The target is a toxin from Gammaproteobacteria.

Target sequence, possibly a single domain: MASYQLRELARADLAAIWRYTAKHWGQRQADCYLRDLHHACVELADNPYLGRTRDEVKCGYRSLPQGRHVIFYLITASGVEIIGFPHQSEDVIGHFETDLP

Starting nanobody, numbered sequentially along the chain: QVQLVESGGGLVQAGDSLRLSCAASGRTSSTYYSGWFRQALGKEREFVAVIDLSDGSTYYTDSVKGRFTISRDNAKNTVYLQMNSLKPEDTAVYYCARAFAGDYDDGYYLFVALYWGQGTQVTVSS

The two are predicted to dock like this:
């Protein structure tokens, strides 16, 4: 069964997104938004080629927009590895600077 | 989809111990946190304990620290809550939950639950 795994940066991104969303729109909205991100990641695990290629960021990276964020991921043998959830207006290179080799 | 099944609840006397189990099945690899919540009659559901399934780190609400221990058996895809020195105020329906996001922040544990169990009743008589 295909699955997704989160990198540490992706786990940190989720916590930051929740806090920001909860502060501005309340906890209920923040929970709903994060569940939508989860469902998008499940969909990527089942259909890894849904996102567009982002080799300009790093070879093998792909991305899929979801809400106000972009899911960056790699295809793996067992599904996908989620690299992070940068905001749609964010500098993608800067967001991943500590995670790039 | 993930299914969670609690067991091990019951009626005990103050000072007794119980061990609750939460067996998970389905697509569980994307749920990185498991936790226990409880709901006493007429009250809101409250956080009890959480374990990060990736590294084993744990957090507890203050009222159960030193008495309750959350643990995991990854081979059985099962999480346990060992409840020692039970008090009447521990009486509640206990729910397990799985989440993909969690963090400790300023006296609260963030837990974005994706799946909940059906609950198991724990009753502690004096």
């Amino acid at each position: 069964m295909a699955s997704y795994q989160l990198r540490e940066l992706a786990r940190a991104d989720l916590a930051a997104i929740w806090r920001y969303t909860a502060k501005h729109w309340g906890q209920r909205q923040a929970d709903c938004y994060l569940r939508d991100l989860h469902h998008a990641c499940v969909e990527l695990a089942d259909n890894p080629y849904l996102g567009r290629t982002r080799d300009e960021v790093k070879c093998g990276y792909r991305s899929l927009p979801q809400g106000r964020h972009v899911i960056f991921y790699l295809i793996t043998a067992s599904g996908v590895e989620i690299i992070g959830f940068p905001h749609q207006s964010e500098d993608v290179i800067g967001h991943f600077e500590t995670d790039l080799p | 989809q993930v299914q969670l099944v609690e067991s091990g609840g019951g009626l005990v006397q103050a000072g007794d111990s119980l061990r609750l189990s939460c067996a998970a099945s389905g697509r569980t690899s994307s749920t990185y946190y498991s936790g226990w919540f409880r709901q006493a009659l007429g009250k809101e559901r409250e956080f009890v304990a959480v374990i990060d399934l990736s590294d084993g780190s744990t957090y507890y609400t203050d009222s159960v620290k030193g008495r309750f221990t959350i643990s995991r058996d990854n081979a059985k895809n099962t999480v346990y809550l060992q409840m020692n020195s039970l008090k009447p105020e521990d009486t509640a329906v206990y729910y397990c939950a799985r989440a993909f996001a969690g963090d400790y922040d300023d006296g609260y544990y963030l837990f974005v639950a994706l799946y909940w169990g059906q609950g198991t009743q724990v009753t502690v008589s004096s």

All structures and binding effects here are predictions, made by scoring modelled interfaces rather than by measurement.

## Step 1: Positions 103, 104 and 114

Q: What happens with leucine in place of Asp103 and phenylalanine in place of Tyr104 and Leu114, all in the binder's CDR3 loop? Asp103 touches target Ala15 and forms a salt bridge with Arg19, Leu114 rests against target Arg35 and His38, and Tyr104 has no steady partner.

A: Predicted binding is reduced, so the starting design remains the parent. No reliable pose emerges. Losing the salt bridge may contribute.

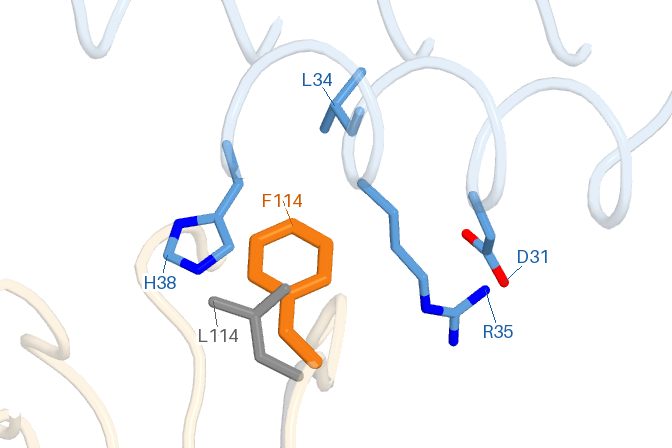
Phenylalanine in place of Leu114 near target Arg35 and His38, with the old side chain gray, the new orange and target residues blue. Only one of the repeated predictions is pictured each time, with dashes for its possible hydrogen bonds; the description keeps to bonds found in a majority of the models.

## Step 2: Positions 103, 112 and 115

Q: What about glutamine in place of Asp103, tyrosine in place of Val112 and isoleucine in place of Tyr115? Asp103 pairs with target Arg19, Val112 meets target Trp18 and Leu34, and Tyr115 grazes target His38.

A: The variant underperforms in silico and is dropped. Its placement is uncertain; lost charge or crowding at 112 could be responsible.

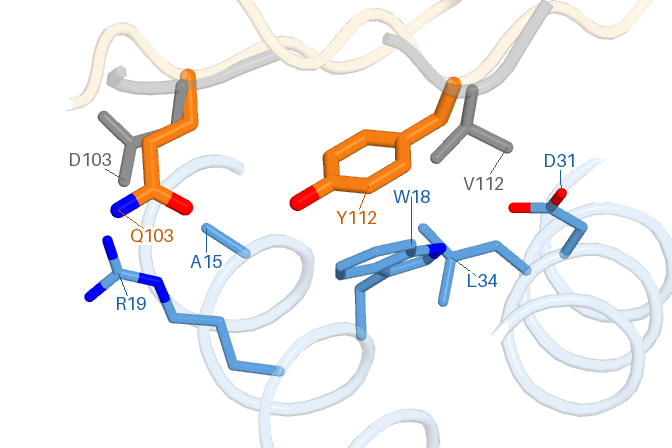
Tyrosine at 112 and glutamine at 103, with target Trp18, Arg19 and Leu34.

## Step 3: Positions 54, 100, 103 and 104

Q: How does the binder fare with aspartate in place of Ser54, tryptophan in place of Phe100, serine in place of Asp103 and arginine in place of Tyr104? Ser54, in CDR2, hydrogen-bonds to target Arg11. Phe100 contacts target Leu14, Leu34 and His38, Asp103 pairs with target Arg19, and Tyr104 is free.

A: It is inferior by the score, and the parent stays. Without a dependable pose, the cause is unclear, though tryptophan may be too bulky.

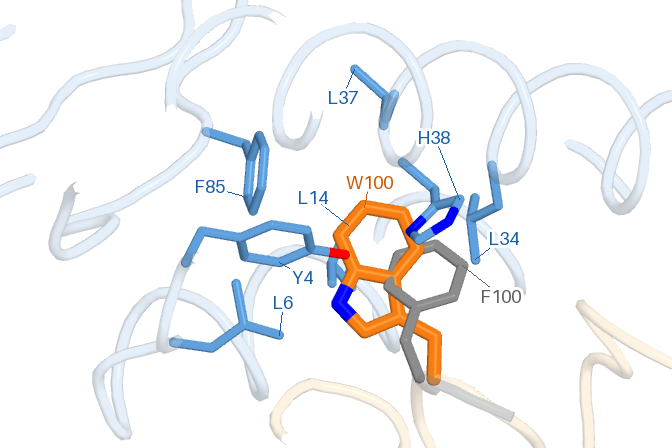
Tryptophan in place of Phe100, with target Leu14, Leu34 and His38.

## Step 4: Positions 32, 100, 112 and 114

Q: What follows from arginine in place of Tyr32, valine in place of Phe100, threonine in place of Val112 and aspartate in place of Leu114? Tyr32, in CDR1, lies against target Gln5 and Leu6, hydrogen-bonding to the latter's backbone. The others cover target Leu14, Trp18, Leu34, Arg35 and His38.

A: This is expected to be a much weaker binder and is discarded. It finds no settled pose, plausibly because so much nonpolar surface disappears.

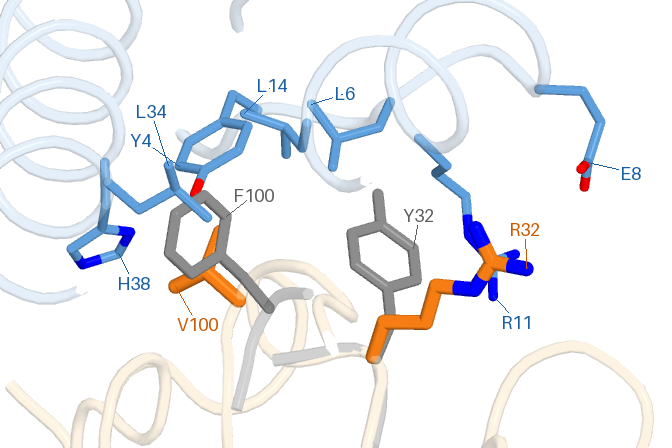
Valine at 100 and arginine at 32, laid onto the parent's pose near target Leu6, Leu14 and Leu34.

## Step 5: Positions 100, 110 and 112

Q: What about lysine in place of Phe100, phenylalanine in place of Leu110 and proline in place of Val112? Leu110 touches target Ala15 and Trp18, while the other two share target Leu34.

A: The combination is computed to be highly unfavorable and is dropped. No trustworthy pose results. Lysine may bury a charge, and proline may distort the loop.

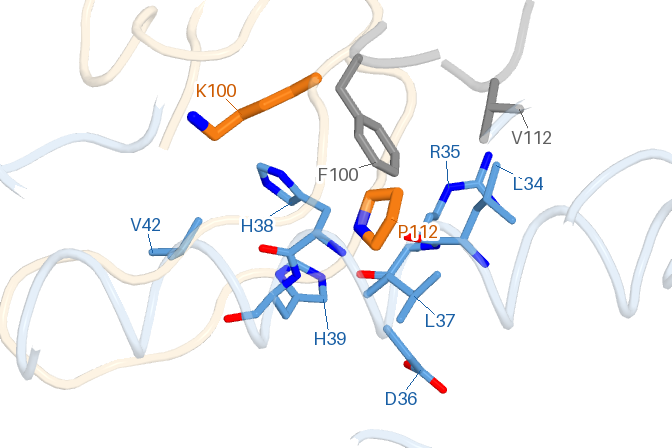
Lysine at 100 and proline at 112, laid onto the parent's pose near target Leu34 and His38.

## Step 6: Position 32

Q: What does glutamine in place of Tyr32 do alone? The tyrosine contacts target Gln5 and Leu6.

A: Predicted binding is reduced, so tyrosine stays. The pose becomes uncertain, suggesting that the ring helps anchor this arrangement.

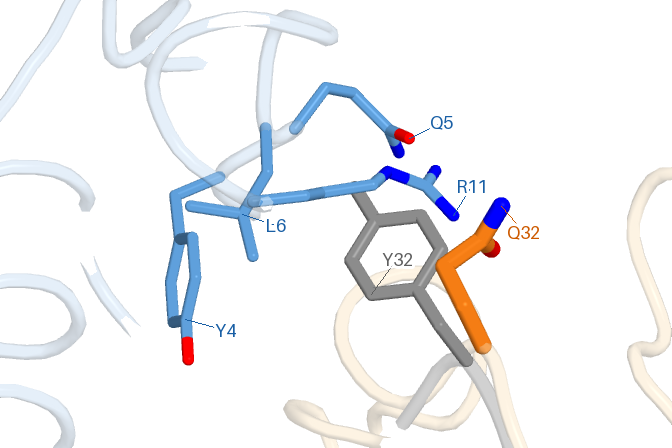
Glutamine in place of Tyr32, with target Gln5, Leu6 and Arg11.

## Step 7: Position 105

Q: And isoleucine in place of Asp105, a CDR3 residue with no steady target contact?

A: Predicted binding is essentially unchanged, and the parent stands. Isoleucine reaches target Arg19, but that contact apparently adds little.

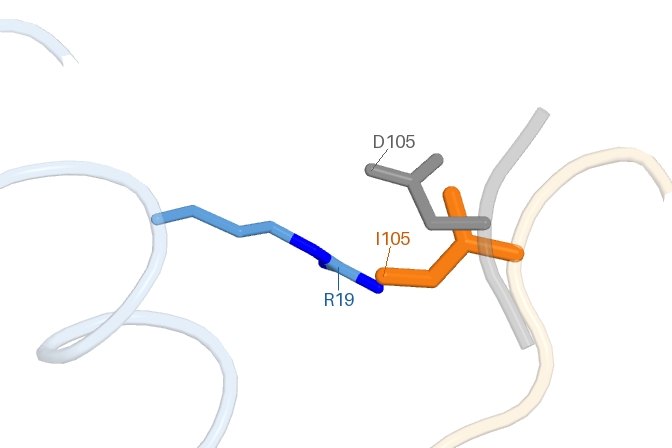
Isoleucine in place of Asp105, beside target Arg19.

## Step 8: Position 114

Q: What happens with glutamate in place of Leu114, which rests against target Arg35 and His38?

A: The variant ties with the parent in silico and is not adopted. Glutamate touches and hydrogen-bonds to target His38. Binder Phe100 and Val112 trade target Leu14 and Leu34 for Arg35 and Asp31, respectively, and binder Arg27 loses its salt bridge to target Asp46. Gains and losses seem to cancel.

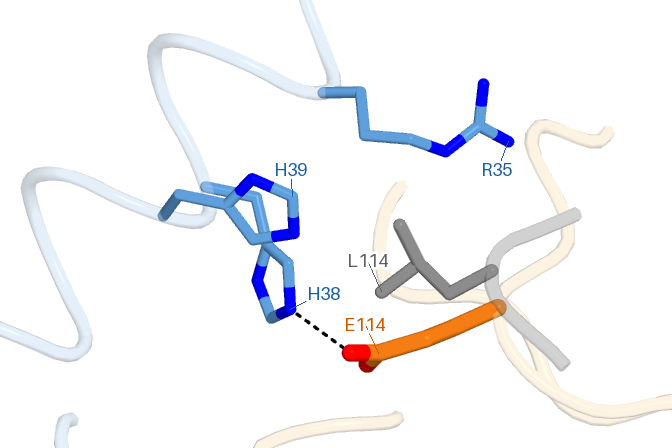
Glutamate in place of Leu114, with target Arg35, His38 and His39.

## Step 9: Position 104

Q: What about phenylalanine in place of Tyr104, which makes no lasting contact?

A: The two are about level by the score, so tyrosine stays. Phenylalanine also finds no partner, so this edit alone probably does not explain step 1.

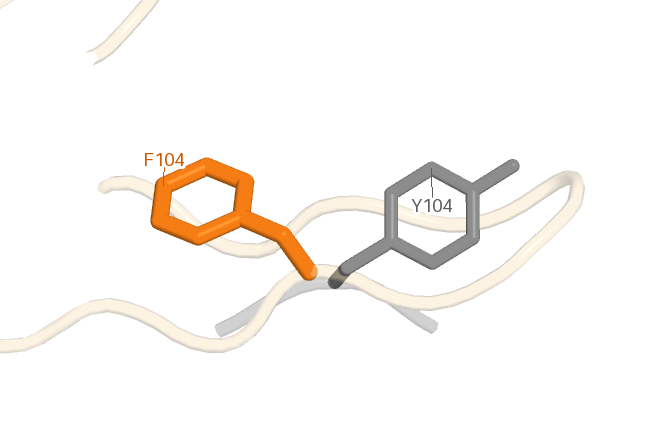
Phenylalanine in place of Tyr104, with no target residue close enough to draw.

## Step 10: Position 114

Q: How does lysine in place of Leu114 fare, where leucine meets target Arg35 and His38?

A: It underperforms badly in silico and is rejected. No reliable pose remains. Since glutamate is tolerated, repulsion from target Arg35 is a likelier cause than polarity itself.

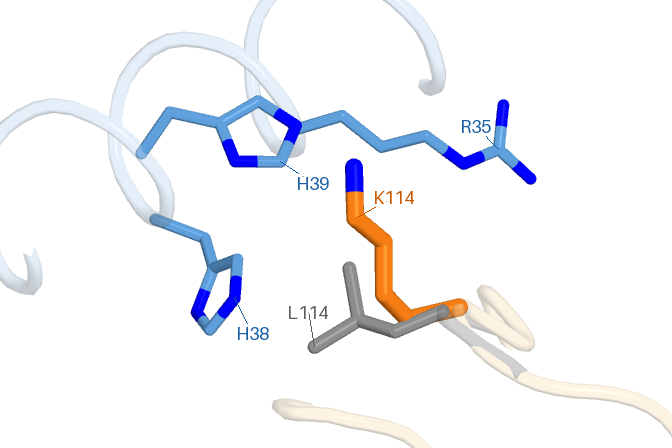
Lysine in place of Leu114, laid onto the parent's pose near target Arg35 and His38.

## Step 11: Positions 27, 30, 103 and 114

Q: What comes of valine in place of Arg27, threonine in place of Ser30, serine in place of Asp103 and histidine in place of Leu114? In CDR1, Arg27 touches target Met1 and pairs with Asp46, and Ser30 meets target Tyr4. Asp103 pairs with target Arg19, and Leu114 contacts target Arg35 and His38.

A: The result is expected to be a weaker binder and is dropped. Its pose is unresolved; removing two salt bridges together may be costly.

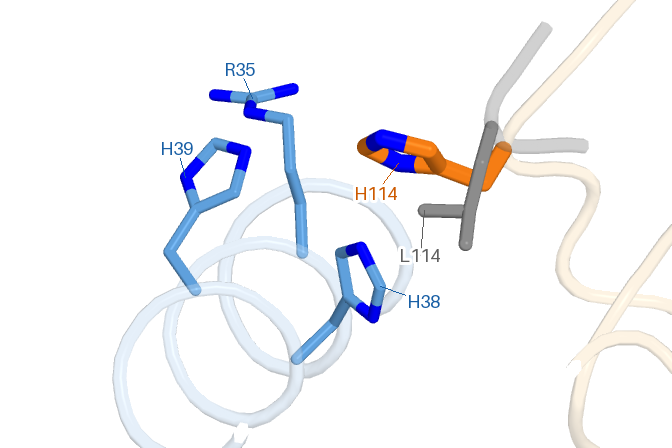
Histidine in place of Leu114, with target Arg35, His38 and His39.

## Step 12: Position 112

Q: What about lysine in place of Val112, which sits against target Trp18 and Leu34?

A: Predicted binding is sharply reduced, and valine stays. The model finds no convincing pose. This nonpolar patch probably accommodates a charge poorly, despite target Asp31 nearby.

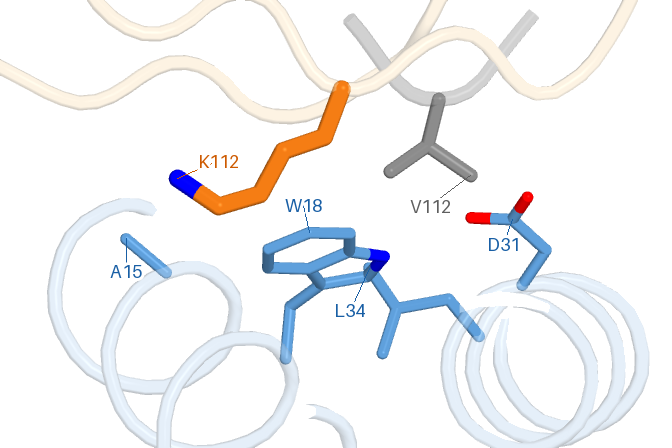
Lysine in place of Val112, with target Trp18, Asp31 and Leu34.

## Step 13: Position 29

Q: What does lysine in place of Ser29 do? This CDR1 serine only brushes target Ser3, Tyr4 and Gln5.

A: The edit is computed to be about neutral and is not kept. Lysine merely skims target Tyr4 and Gln5, with no charged partner.

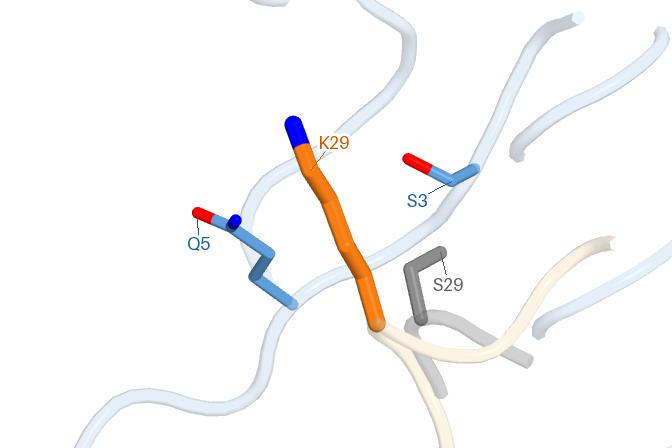
Lysine in place of Ser29, with target Ser3 and Gln5.

## Step 14: Position 30

Q: And histidine in place of Ser30, which contacts target Tyr4?

A: The variant is superior by the score and becomes the parent. Histidine touches both Tyr4 and His38 of the target. Spanning a strand and a helix with one ring apparently outweighs losing binder Arg27's salt bridge to target Asp46.

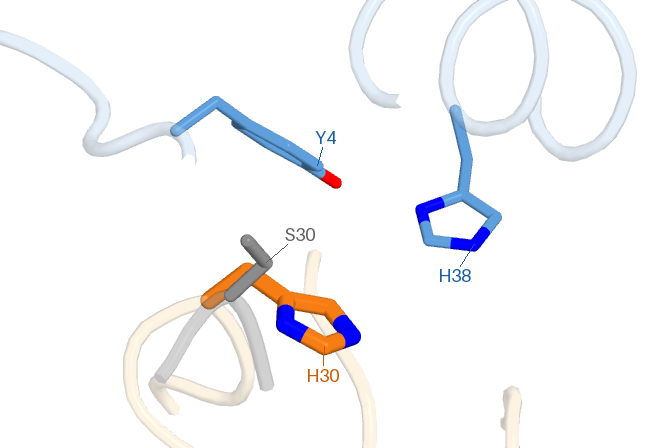
Histidine in place of Ser30, with target Tyr4 and His38.

## Step 15: Position 32

Q: What does glutamine in place of Tyr32 do in this parent? Tyrosine now touches target Leu6 and Arg11, and hydrogen-bonds to the Leu6 backbone.

A: It is computed to be strongly unfavorable, so tyrosine stays. The pose is again uncertain, suggesting that this arrangement still depends on the ring.

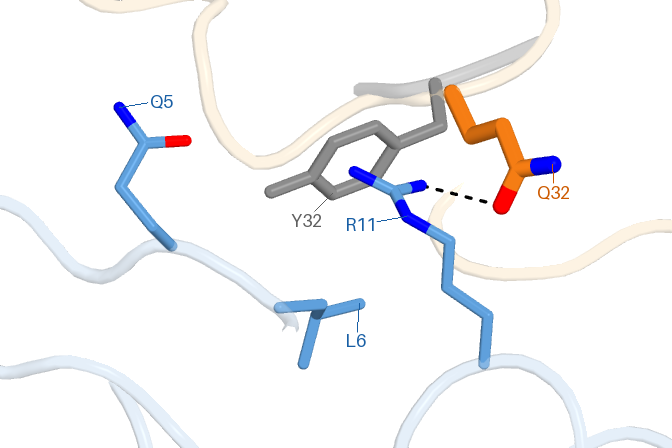
Glutamine in place of Tyr32, near target Gln5, Leu6 and Arg11.

## Step 16: Positions 29, 101 and 105

Q: What happens with arginine in place of Ser29, phenylalanine in place of Ala101 and isoleucine in place of Asp105? Ser29 grazes target residues 3 to 5, Ala101 touches target Leu14, and Asp105 now forms a salt bridge with target Arg19.

A: Predicted binding is greatly improved, and all three edits carry forward. The pose shifts. Arg29 touches target Met1, hydrogen-bonds to the Ala2 backbone and pairs with Asp46. Phe101 covers target Arg11, Leu14 and Ala15, while Ile105 lies against target Arg19.

Binder His30 gains target Ser3 and a hydrogen bond to the Tyr4 backbone, Phe100 gains target Arg35, and Tyr32 loses its contacts. Fuller packing and new polar bonds probably both help, but no single edit can be credited.

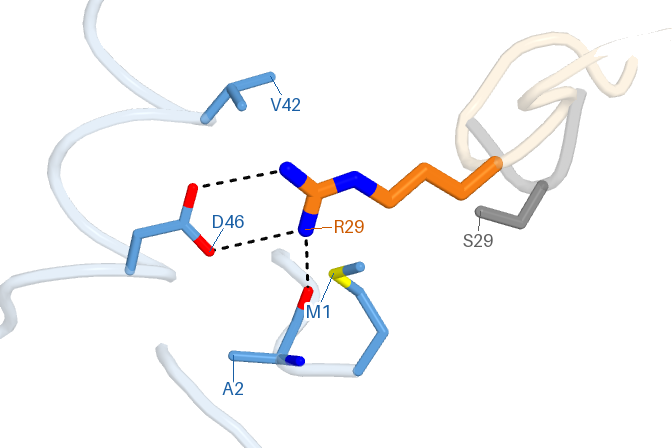
Arginine in place of Ser29 near target Met1, Ala2 and Asp46, with the old binder laid onto the new pose.

## Step 17: Positions 33, 110 and 113

Q: What about alanine in place of Tyr33, isoleucine in place of Leu110 and valine in place of Ala113? Tyr33 hydrogen-bonds to target Arg11, Leu110 touches target Trp18, and the Ala113 backbone hydrogen-bonds to target Arg35.

A: The variant is far inferior by the score and is dropped. Ile110 and Val113 preserve those contacts, but Ala33 has none. Binder Phe101 gains target Leu34, while Arg29 loses target Asp46 and Leu114 loses target Arg35. Removing the tyrosine is a plausible cause.

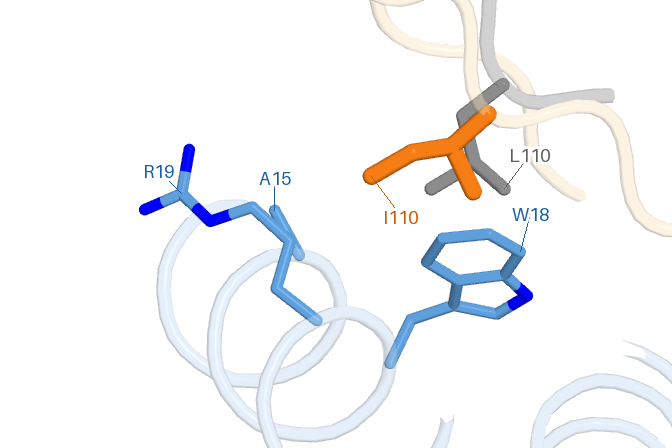
Isoleucine in place of Leu110, with target Ala15, Trp18 and Arg19.

## Step 18: Positions 27, 33 and 100

Q: What follows from phenylalanine in place of Arg27, arginine in place of Tyr33 and tyrosine in place of Phe100? Arg27 skims target Met1, Tyr33 bonds to target Arg11, and Phe100 contacts target Leu34, Arg35 and His38.

A: A much weaker binder is expected, so the parent stays. No firm pose emerges. Arg33 may repel target Arg11, and the added hydroxyl at 100 may fit poorly.

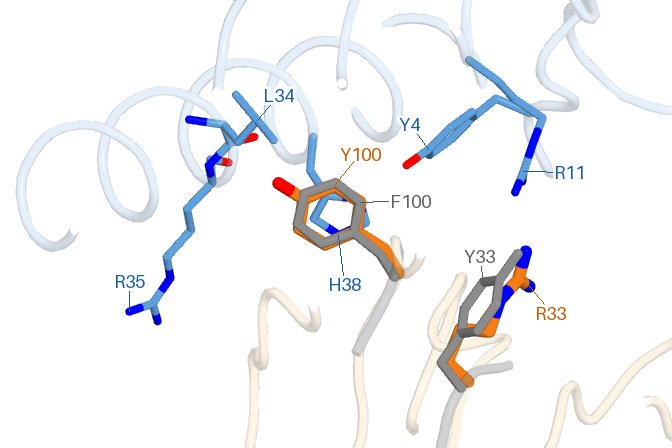
Tyrosine at 100 and arginine at 33, with target Arg11, Leu34 and His38.

## Step 19: Positions 32, 110, 112 and 113

Q: What comes of glutamine in place of Tyr32, isoleucine in place of Leu110 and Val112, and valine in place of Ala113? Tyr32 now lacks a steady partner. Leu110 touches target Trp18, Val112 meets target Asp31 and Leu34, and the Ala113 backbone bonds to target Arg35.

A: The variant outperforms the parent in silico and replaces it. Each edited position keeps its partners, and Gln32 has none. Binder Phe101 gains target Leu34, and Ile105 gains target Ala15 and Trp18. Binder Phe100 and Leu114 lose target Arg35, and Tyr108 loses target Trp18.

Subtle repacking may explain the gain. Glutamine is probably tolerated because the shifted pose no longer uses Tyr32. With Ile110 and Val113 present here too, suspicion for step 17 falls more heavily on Ala33.

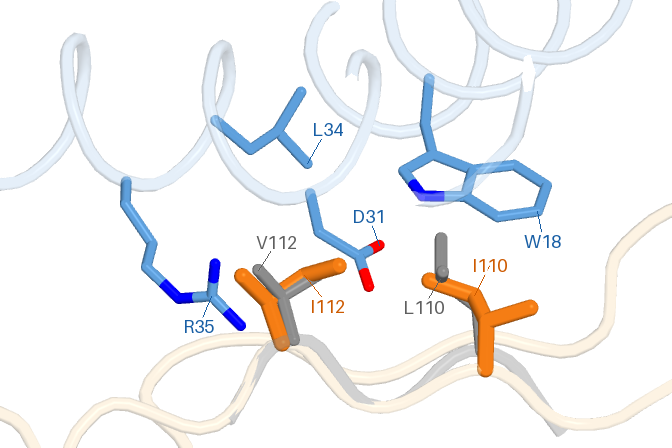
Isoleucine at 110 and 112, with target Trp18, Asp31 and Leu34.

## The resulting design

The design from step 19 is the best overall, far superior to the start by the score, with a confidently modelled interface.

Its sequence: QVQLVESGGGLVQAGDSLRLSCAASGRTRHTQYSGWFRQALGKEREFVAVIDLSDGSTYYTDSVKGRFTISRDNAKNTVYLQMNSLKPEDTAVYYCARAFFGDYIDGYYIFIVLYWGQGTQVTVSS

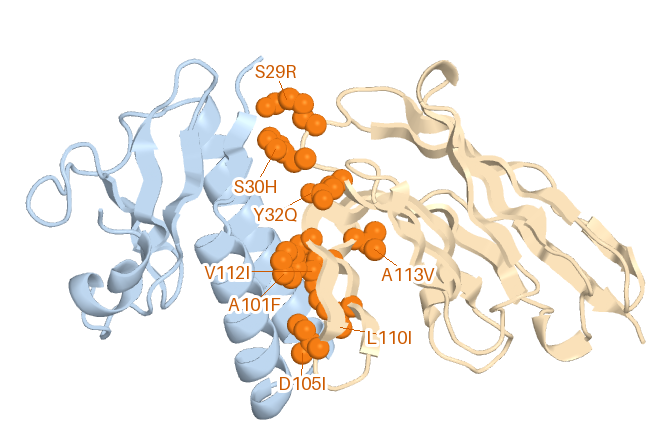
The final complex, with the target pale blue, the binder pale orange and side chains that differ from the start as orange spheres.

## What the target wants

The predictions favor a largely nonpolar CDR3 against the target's helices. Phenylalanines at binder positions 100 and 101 cover target Arg11, Leu14, Ala15, Leu34 and His38, and isoleucines at 105, 110 and 112 extend that cover to target Trp18, Arg19 and Asp31. Binder Asp106 pairs with target Arg19, while the backbones of Gly102 and Val113 hydrogen-bond to target Arg11 and Arg35, respectively.

In CDR1, they favor histidine at 30, spanning target Tyr4 and His38, and are consistent with arginine at 29 reaching target Met1 and Ala2. Binder position 114 accepts leucine or, in the starting design, glutamate.

They disfavor lysine at binder positions 112 and 114, and removing Tyr32 while it still contacts the target. Tyr33, Phe100 and Asp103 also seem worth keeping, although each was replaced only alongside other edits.